# A nanobody against ribonuclease P protein component 2

Let us begin with the surface our binder covers: a set of strands and a neighboring helix, where aromatic and aliphatic side chains lie among positive charges. It belongs to ribonuclease P protein component 2 from Methanobacterium, and the binder is a nanobody. Every structure and every change in binding we discuss is computed, and none is measured.

The target: MNQKLKILPPAMRDKKRYIAFELIFQGHMTREDVIDTIIEGSLYLYGACGTGKFDIWVVKLWKCGKNTSPHGNPDENYMRGIIRCRREEVDSVRAVLPTITRFRGKNVVFHTLGISGTIKSAIKNFIKL

The starting nanobody: QVQLVESGGGLVQSGDSLRLSCTASGRLDRFAIVGWYRQAPGKRRELVADILNQFGPEYADSVKGRFTISRDNTKDTVYLQMNSLKPEDTAVYYCNAIRYDDNDDYWGKGTQVTVSS

Numbering runs sequentially along each chain, with no antibody scheme. At the outset, the nanobody's CDR2 lies against the target's strand residues K60 and W62, while CDR3 reaches K16, R84 and the helical I119 and K120. Each mutant is built on the best design so far, the incumbent, and compared with it. Substitutions are always in the binder.

## 1. N103->H

After N103->H in CDR3, predicted affinity is about the same. Asparagine rests on the target's K16. Histidine keeps that contact, adds K15, and hydrogen-bonds with Y18 and G117, while the binder's F55 leaves the target's W62. The extra contacts bring no net benefit, so we keep the starting design.

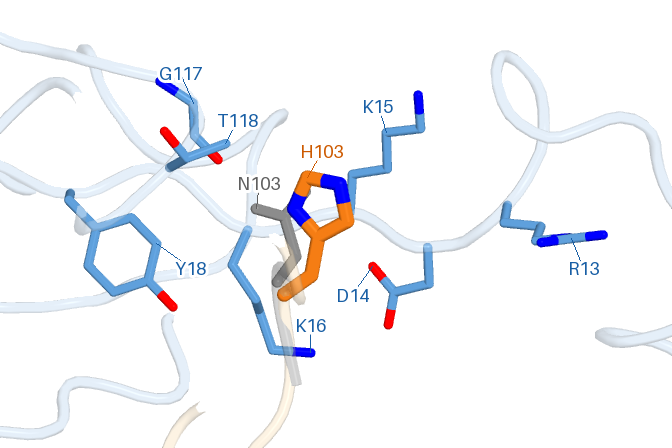
N103->H near the target's K15, K16, Y18 and G117, with the old side chain gray, the new one orange and target residues blue. Dashes in these pictures mark polar contacts in a single prediction; some don't hold up in repeat predictions, and the text doesn't count them.

## 2. L52->I

The predicted effect of L52->I in CDR2 is weaker binding. Leucine sits against the target's K60, W62 and I123, whereas the mutant cannot be placed reliably. Both side chains are hydrophobic, so branching closer to the backbone may be what suits this site poorly.

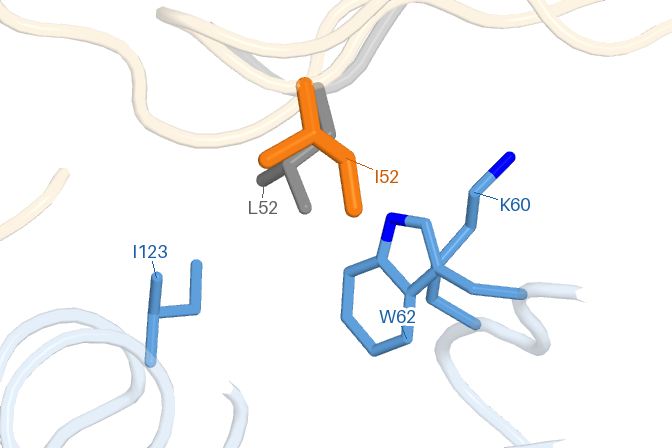
L52->I beside the target's K60, W62 and I123.

## 3. I33->Y + L52->R + F55->K

Under I33->Y + L52->R + F55->K, the modelled interface weakens, and its arrangement becomes uncertain. Originally, I33 in CDR1 touches the target's I119, while L52 and F55 share its W62. Bringing positive charges near the target's K60 is plausibly unfavorable, but we cannot separate the three substitutions.

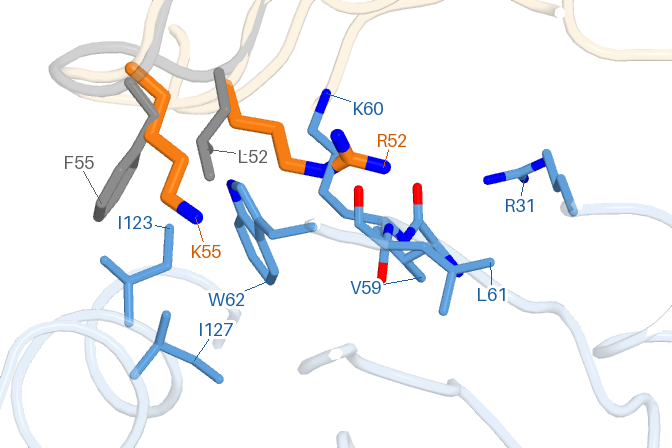
L52->R + F55->K laid onto the earlier design's pose, near the target's K60, W62 and I123.

## 4. I33->D

For I33->D, the predicted consequence is a loss in complex formation. Isoleucine offers a nonpolar partner to the target's I119; with aspartate, no dependable pose emerges. A carboxylate probably pays too much for shedding water here.

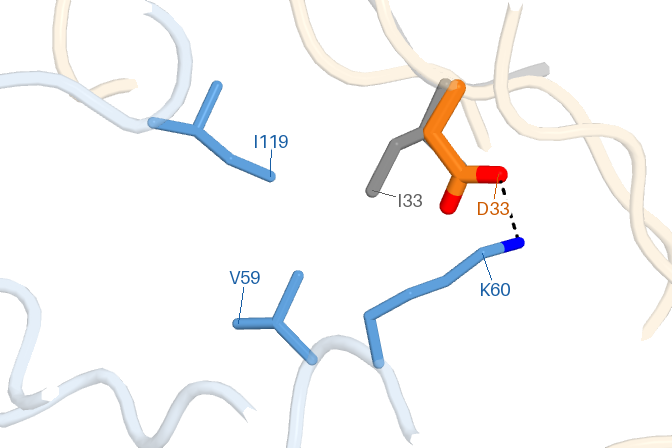
I33->D with the target's V59, K60 and I119.

## 5. Y100->E

After Y100->E in CDR3, computed affinity is essentially unchanged. Glutamate lies against the target's K120 as tyrosine does, but without the hydrogen bond between their backbones. The binder's N103 picks up the target's Y18, and F55 loses W62. The ring seems dispensable, yet the incumbent stays.

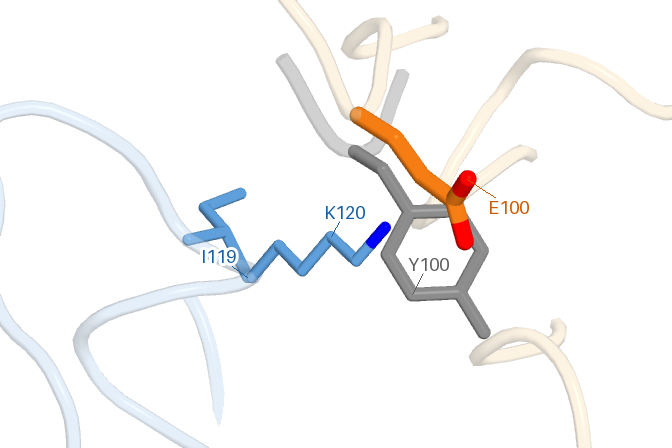
Y100->E next to the target's I119 and K120.

## 6. G56->F

The expected effect of G56->F in CDR2 is much stronger binding. Glycine has no consistent partner, whereas phenylalanine covers the target's L129 and makes a backbone hydrogen bond to K60. The binder's L52 now reaches L129 too, I33 meets K60, and E58 meets R31.

Burying more nonpolar surface plausibly outweighs two losses: the binder's F55 leaves W62, and its R44 gives up a salt bridge to D36. This mutant becomes the incumbent.

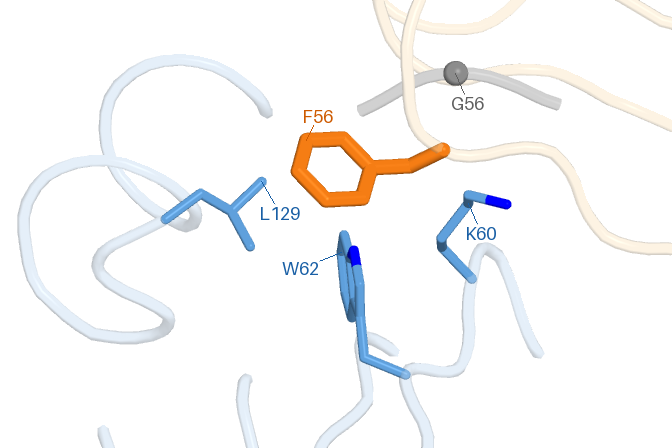
G56->F among the target's K60, W62 and L129.

## 7. D29->S + E58->D + N103->G

Under D29->S + E58->D + N103->G, the predicted interface is far weaker, with no trustworthy pose. In the incumbent, D29 in CDR1 has no stable partner, E58 in CDR2 forms salt bridges with the target's R31 and K60, and N103 touches K15, K16 and G117. A shorter acid at 58 might miss those bridges, though no mutant tests that alone.

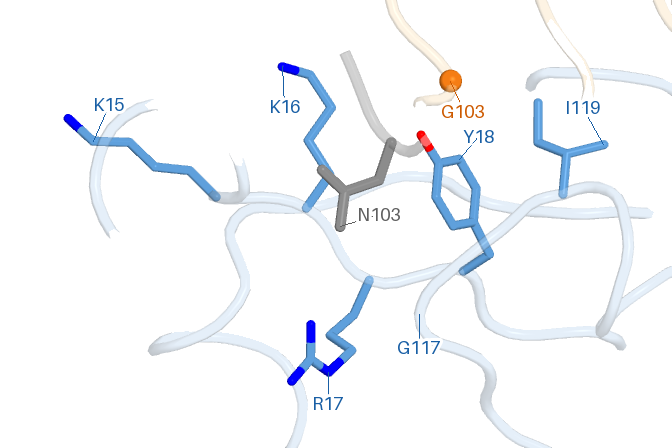
N103->G near the target's K15, K16, Y18 and G117.

## 8. D104->E

D104->E in CDR3 brings a predicted loss in binding. Aspartate only grazes the target's D14, and glutamate finds no lasting partner. These contacts do not explain the decline.

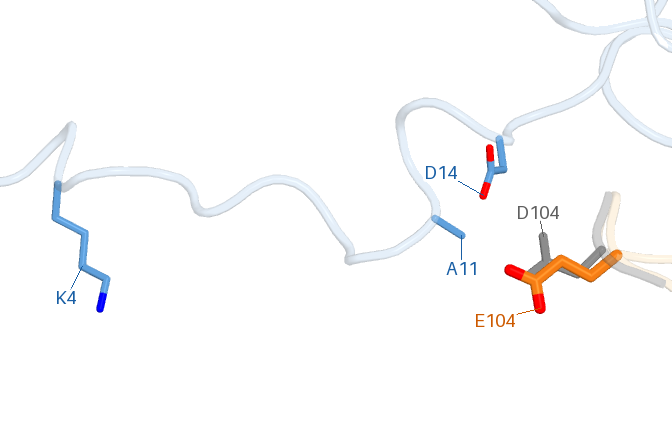
D104->E with the target's K4, A11 and D14.

## 9. Y100->D

After Y100->D, expected affinity is lower. Tyrosine engages the target's K120, while aspartate lies against T118, I119 and K120 and hydrogen-bonds to the backbone of the latter two. The binder's R44 also regains its bridge to D36. However, I33 loses the target's I119, Y37 loses W57, and L52 loses K60, which may cancel the local gain.

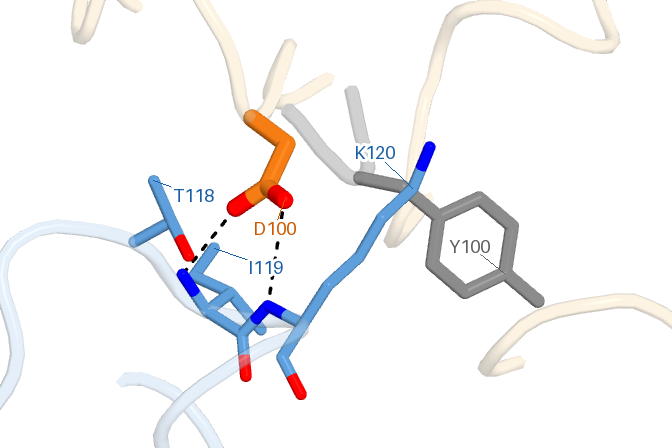
Y100->D against the target's T118, I119 and K120.

## 10. N53->D + Y100->D + N103->G

The computed effect of N53->D + Y100->D + N103->G is weaker binding. Position 53 in CDR2, previously unengaged, forms a salt bridge with the target's K120, and D100 again bonds to the helix backbone. Position 103 trades K15, K16 and G117 for backbone hydrogen bonds to Y18 and R84.

The nanobody shifts, bringing A32 onto the target's I119 but pulling Y37 from W57, L52 from L129 and E58 from R31. The new polar contacts apparently do not compensate.

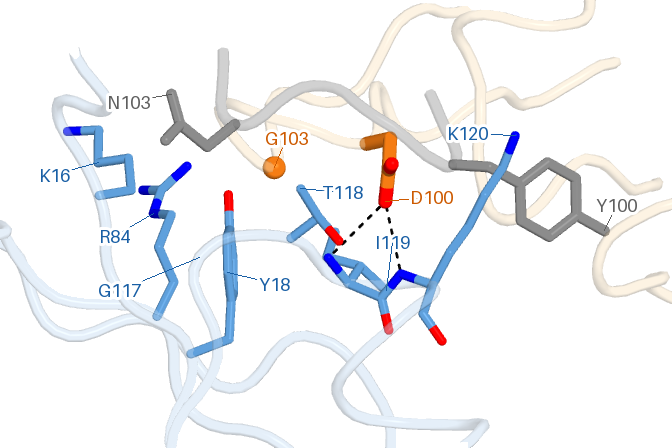
Y100->D + N103->G with the target's Y18, R84, I119 and K120.

## 11. D50->P + R99->K + D101->F

Under D50->P + R99->K + D101->F, the computed interface weakens sharply, and the pose is unresolved. In the incumbent, R99 and D101 in CDR3 merely brush the target's I119 and T118, while D50 in CDR2 forms a salt bridge with K60. Proline removes that charge and may distort the backbone, making it a suspect we cannot isolate.

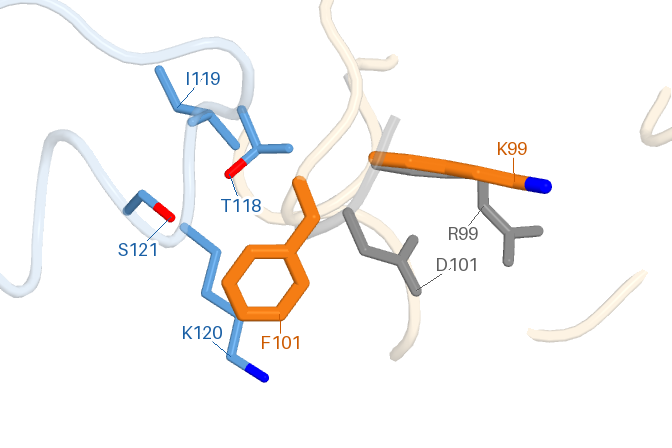
D101->F + R99->K laid onto the earlier design's pose, near the target's T118, I119 and K120.

## 12. D105->Q

With D105->Q in CDR3, the predicted consequence is a large loss. Aspartate forms a salt bridge with the target's R84, and the neutral glutamine leaves us without a convincing pose. With CDR3 arranged as it is here, that charge pair appears important.

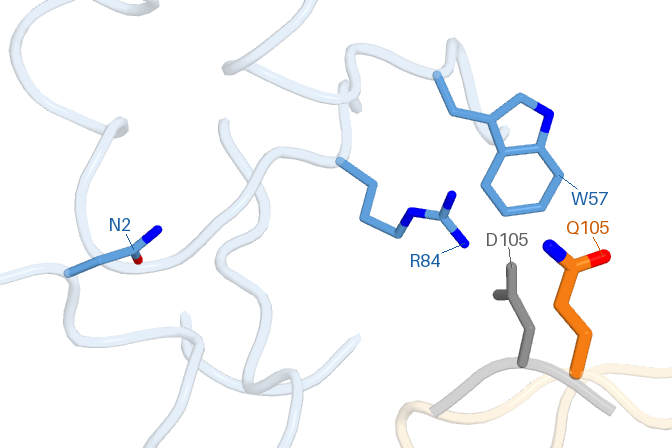
D105->Q beside the target's W57 and R84.

## 13. D102->E

After D102->E in CDR3, modelled affinity is lower. Both acids skim the target's G117, T118 and I119, and only aspartate also brushes Y18. Elsewhere, the binder's D61 gains contacts with T30 and E32. Nothing here clearly accounts for the result.

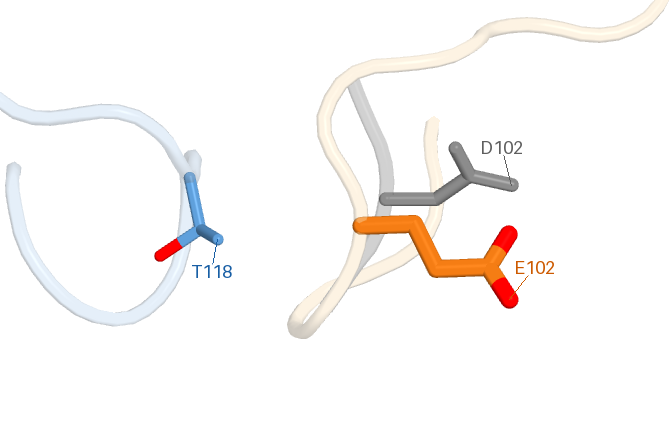
D102->E near the target's T118.

## 14. Y100->D + N103->G + D105->Q

The predicted effect of Y100->D + N103->G + D105->Q is stronger binding, giving us a new incumbent. D100 hydrogen-bonds to the backbone of the target's I119 and K120, where an acid may suit the start of a helix. G103 leaves K15, K16 and G117 and bonds through its backbone to Y18. Q105 exchanges the R84 salt bridge for packing against W57.

The nanobody shifts as well. Its D29 reaches the target's K120, A32 replaces I33 on I119, and Y37 releases W57. Notice that Y100->D and D105->Q each hurt alone. Perhaps glycine's flexibility lets the loop accommodate both, but the credit belongs to the combination.

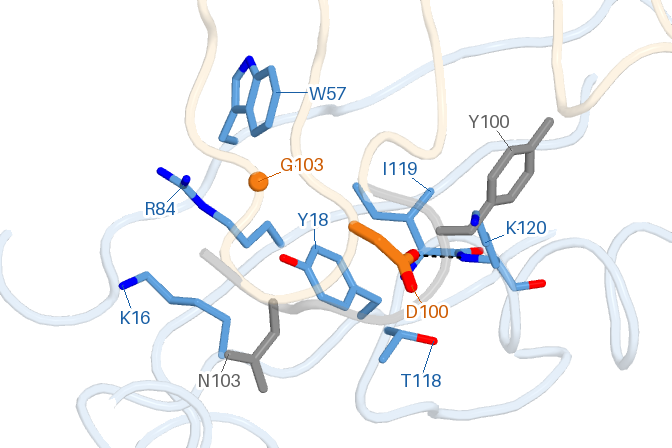
Y100->D + N103->G among the target's Y18, W57, R84, I119 and K120.

## 15. D101->N + D102->A + D104->Y

Under D101->N + D102->A + D104->Y, the interface is expected to become much weaker. Position 101 keeps its backbone hydrogen bond to the target's Y18, but 102 loses its bond to R84, and 104 loses a faint contact with that arginine. Removing three negative charges near a basic surface may be costly, though their individual shares are unknown.

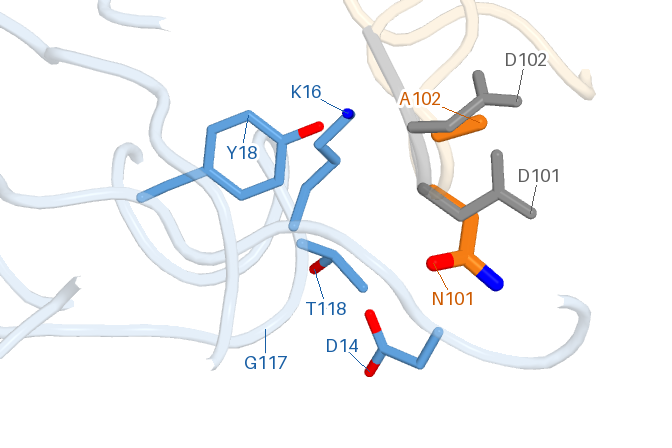
D101->N + D102->A near the target's K16, Y18 and T118.

## 16. L52->F

L52->F yields a predicted gain in binding, and we carry it forward. Leucine touches the target's W62 and I123; phenylalanine keeps I123 and trades W62 for K120 and L129. The broader ring probably fills this patch better. Elsewhere, the binder's E58 loses its salt bridge to K60, while its R71 escapes a potentially repulsive approach to K120.

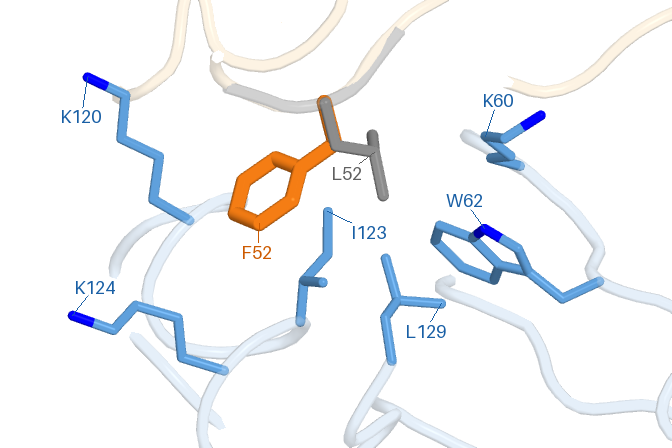
L52->F among the target's W62, K120, I123 and L129.

## 17. D29->S + F52->Y + G103->A

After D29->S + F52->Y + G103->A, predicted affinity is lower. Positions 29 and 52 keep their partners. Alanine retains the bond to the target's Y18 and presses against Y18, W57 and R84, but the binder's backbone bonds from 102 and 103 to R84 disappear. The methyl group may crowd the loop, although the lost charge or added hydroxyl could also contribute.

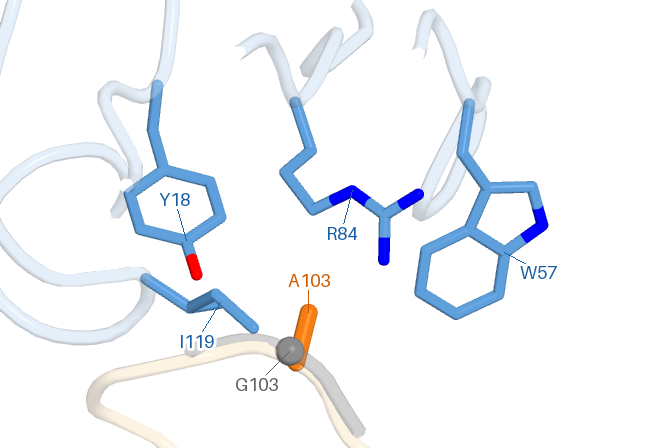
G103->A against the target's Y18, W57 and R84.

## 18. A32->H

The modelled effect of A32->H in CDR1 is far weaker binding. Alanine fits against the target's I119, whereas the histidine mutant has no reliable placement. There is probably too little room for a ring.

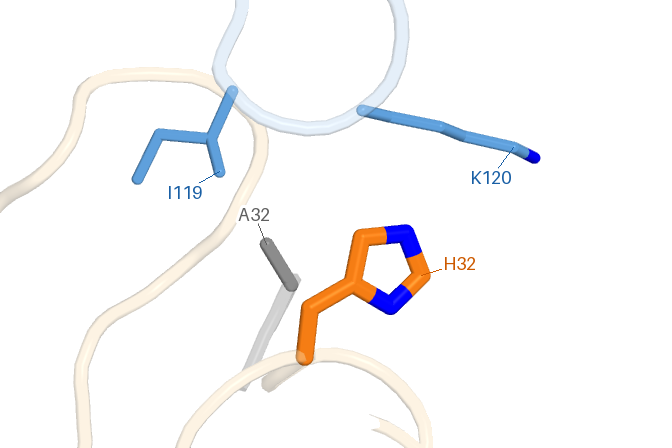
A32->H beside the target's I119 and K120.

## What this target asks of a binder

The best design overall is mutant 16, carrying L52->F + G56->F + Y100->D + N103->G + D105->Q. Its interface is modelled with confidence, and it is predicted to bind far better than the start.

The final nanobody: QVQLVESGGGLVQSGDSLRLSCTASGRLDRFAIVGWYRQAPGKRRELVADIFNQFFPEYADSVKGRFTISRDNTKDTVYLQMNSLKPEDTAVYYCNAIRDDDGDQYWGKGTQVTVSS

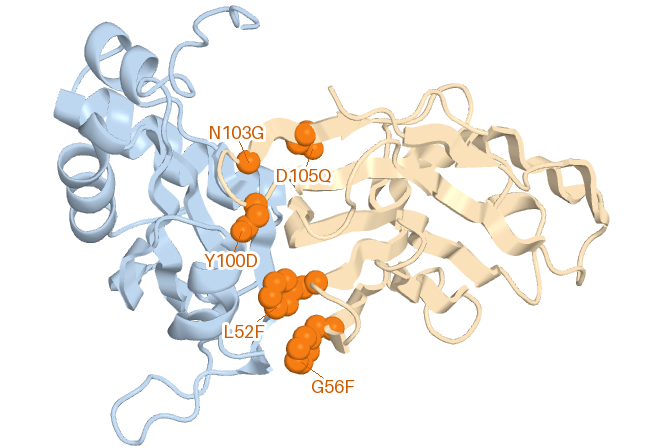
The whole final complex, with the target pale blue, the binder pale orange and side chains that differ from the start as orange spheres.

The predictions favor phenylalanines at binder positions 52 and 56, which together cover the target's K120, I123 and L129. They also favor a small residue at 32 against I119 and a nonpolar one at 33. The acid at 50 keeps its salt bridge to K60, though it is never tested alone.

In CDR3, the models prefer D100, G103 and Q105 as a set: aspartate on the helix backbone, glycine joining D101 and D102 in backbone bonds to Y18 and R84, and glutamine on W57.

The predictions advise against isoleucine at 52, bulk at 32, an acid at 33, lengthening the acids at 102 or 104, and stripping several negative charges from CDR3 at once. Above all, they favor keeping D100, G103 and Q105 together, since neither D100 nor Q105 helps on its own.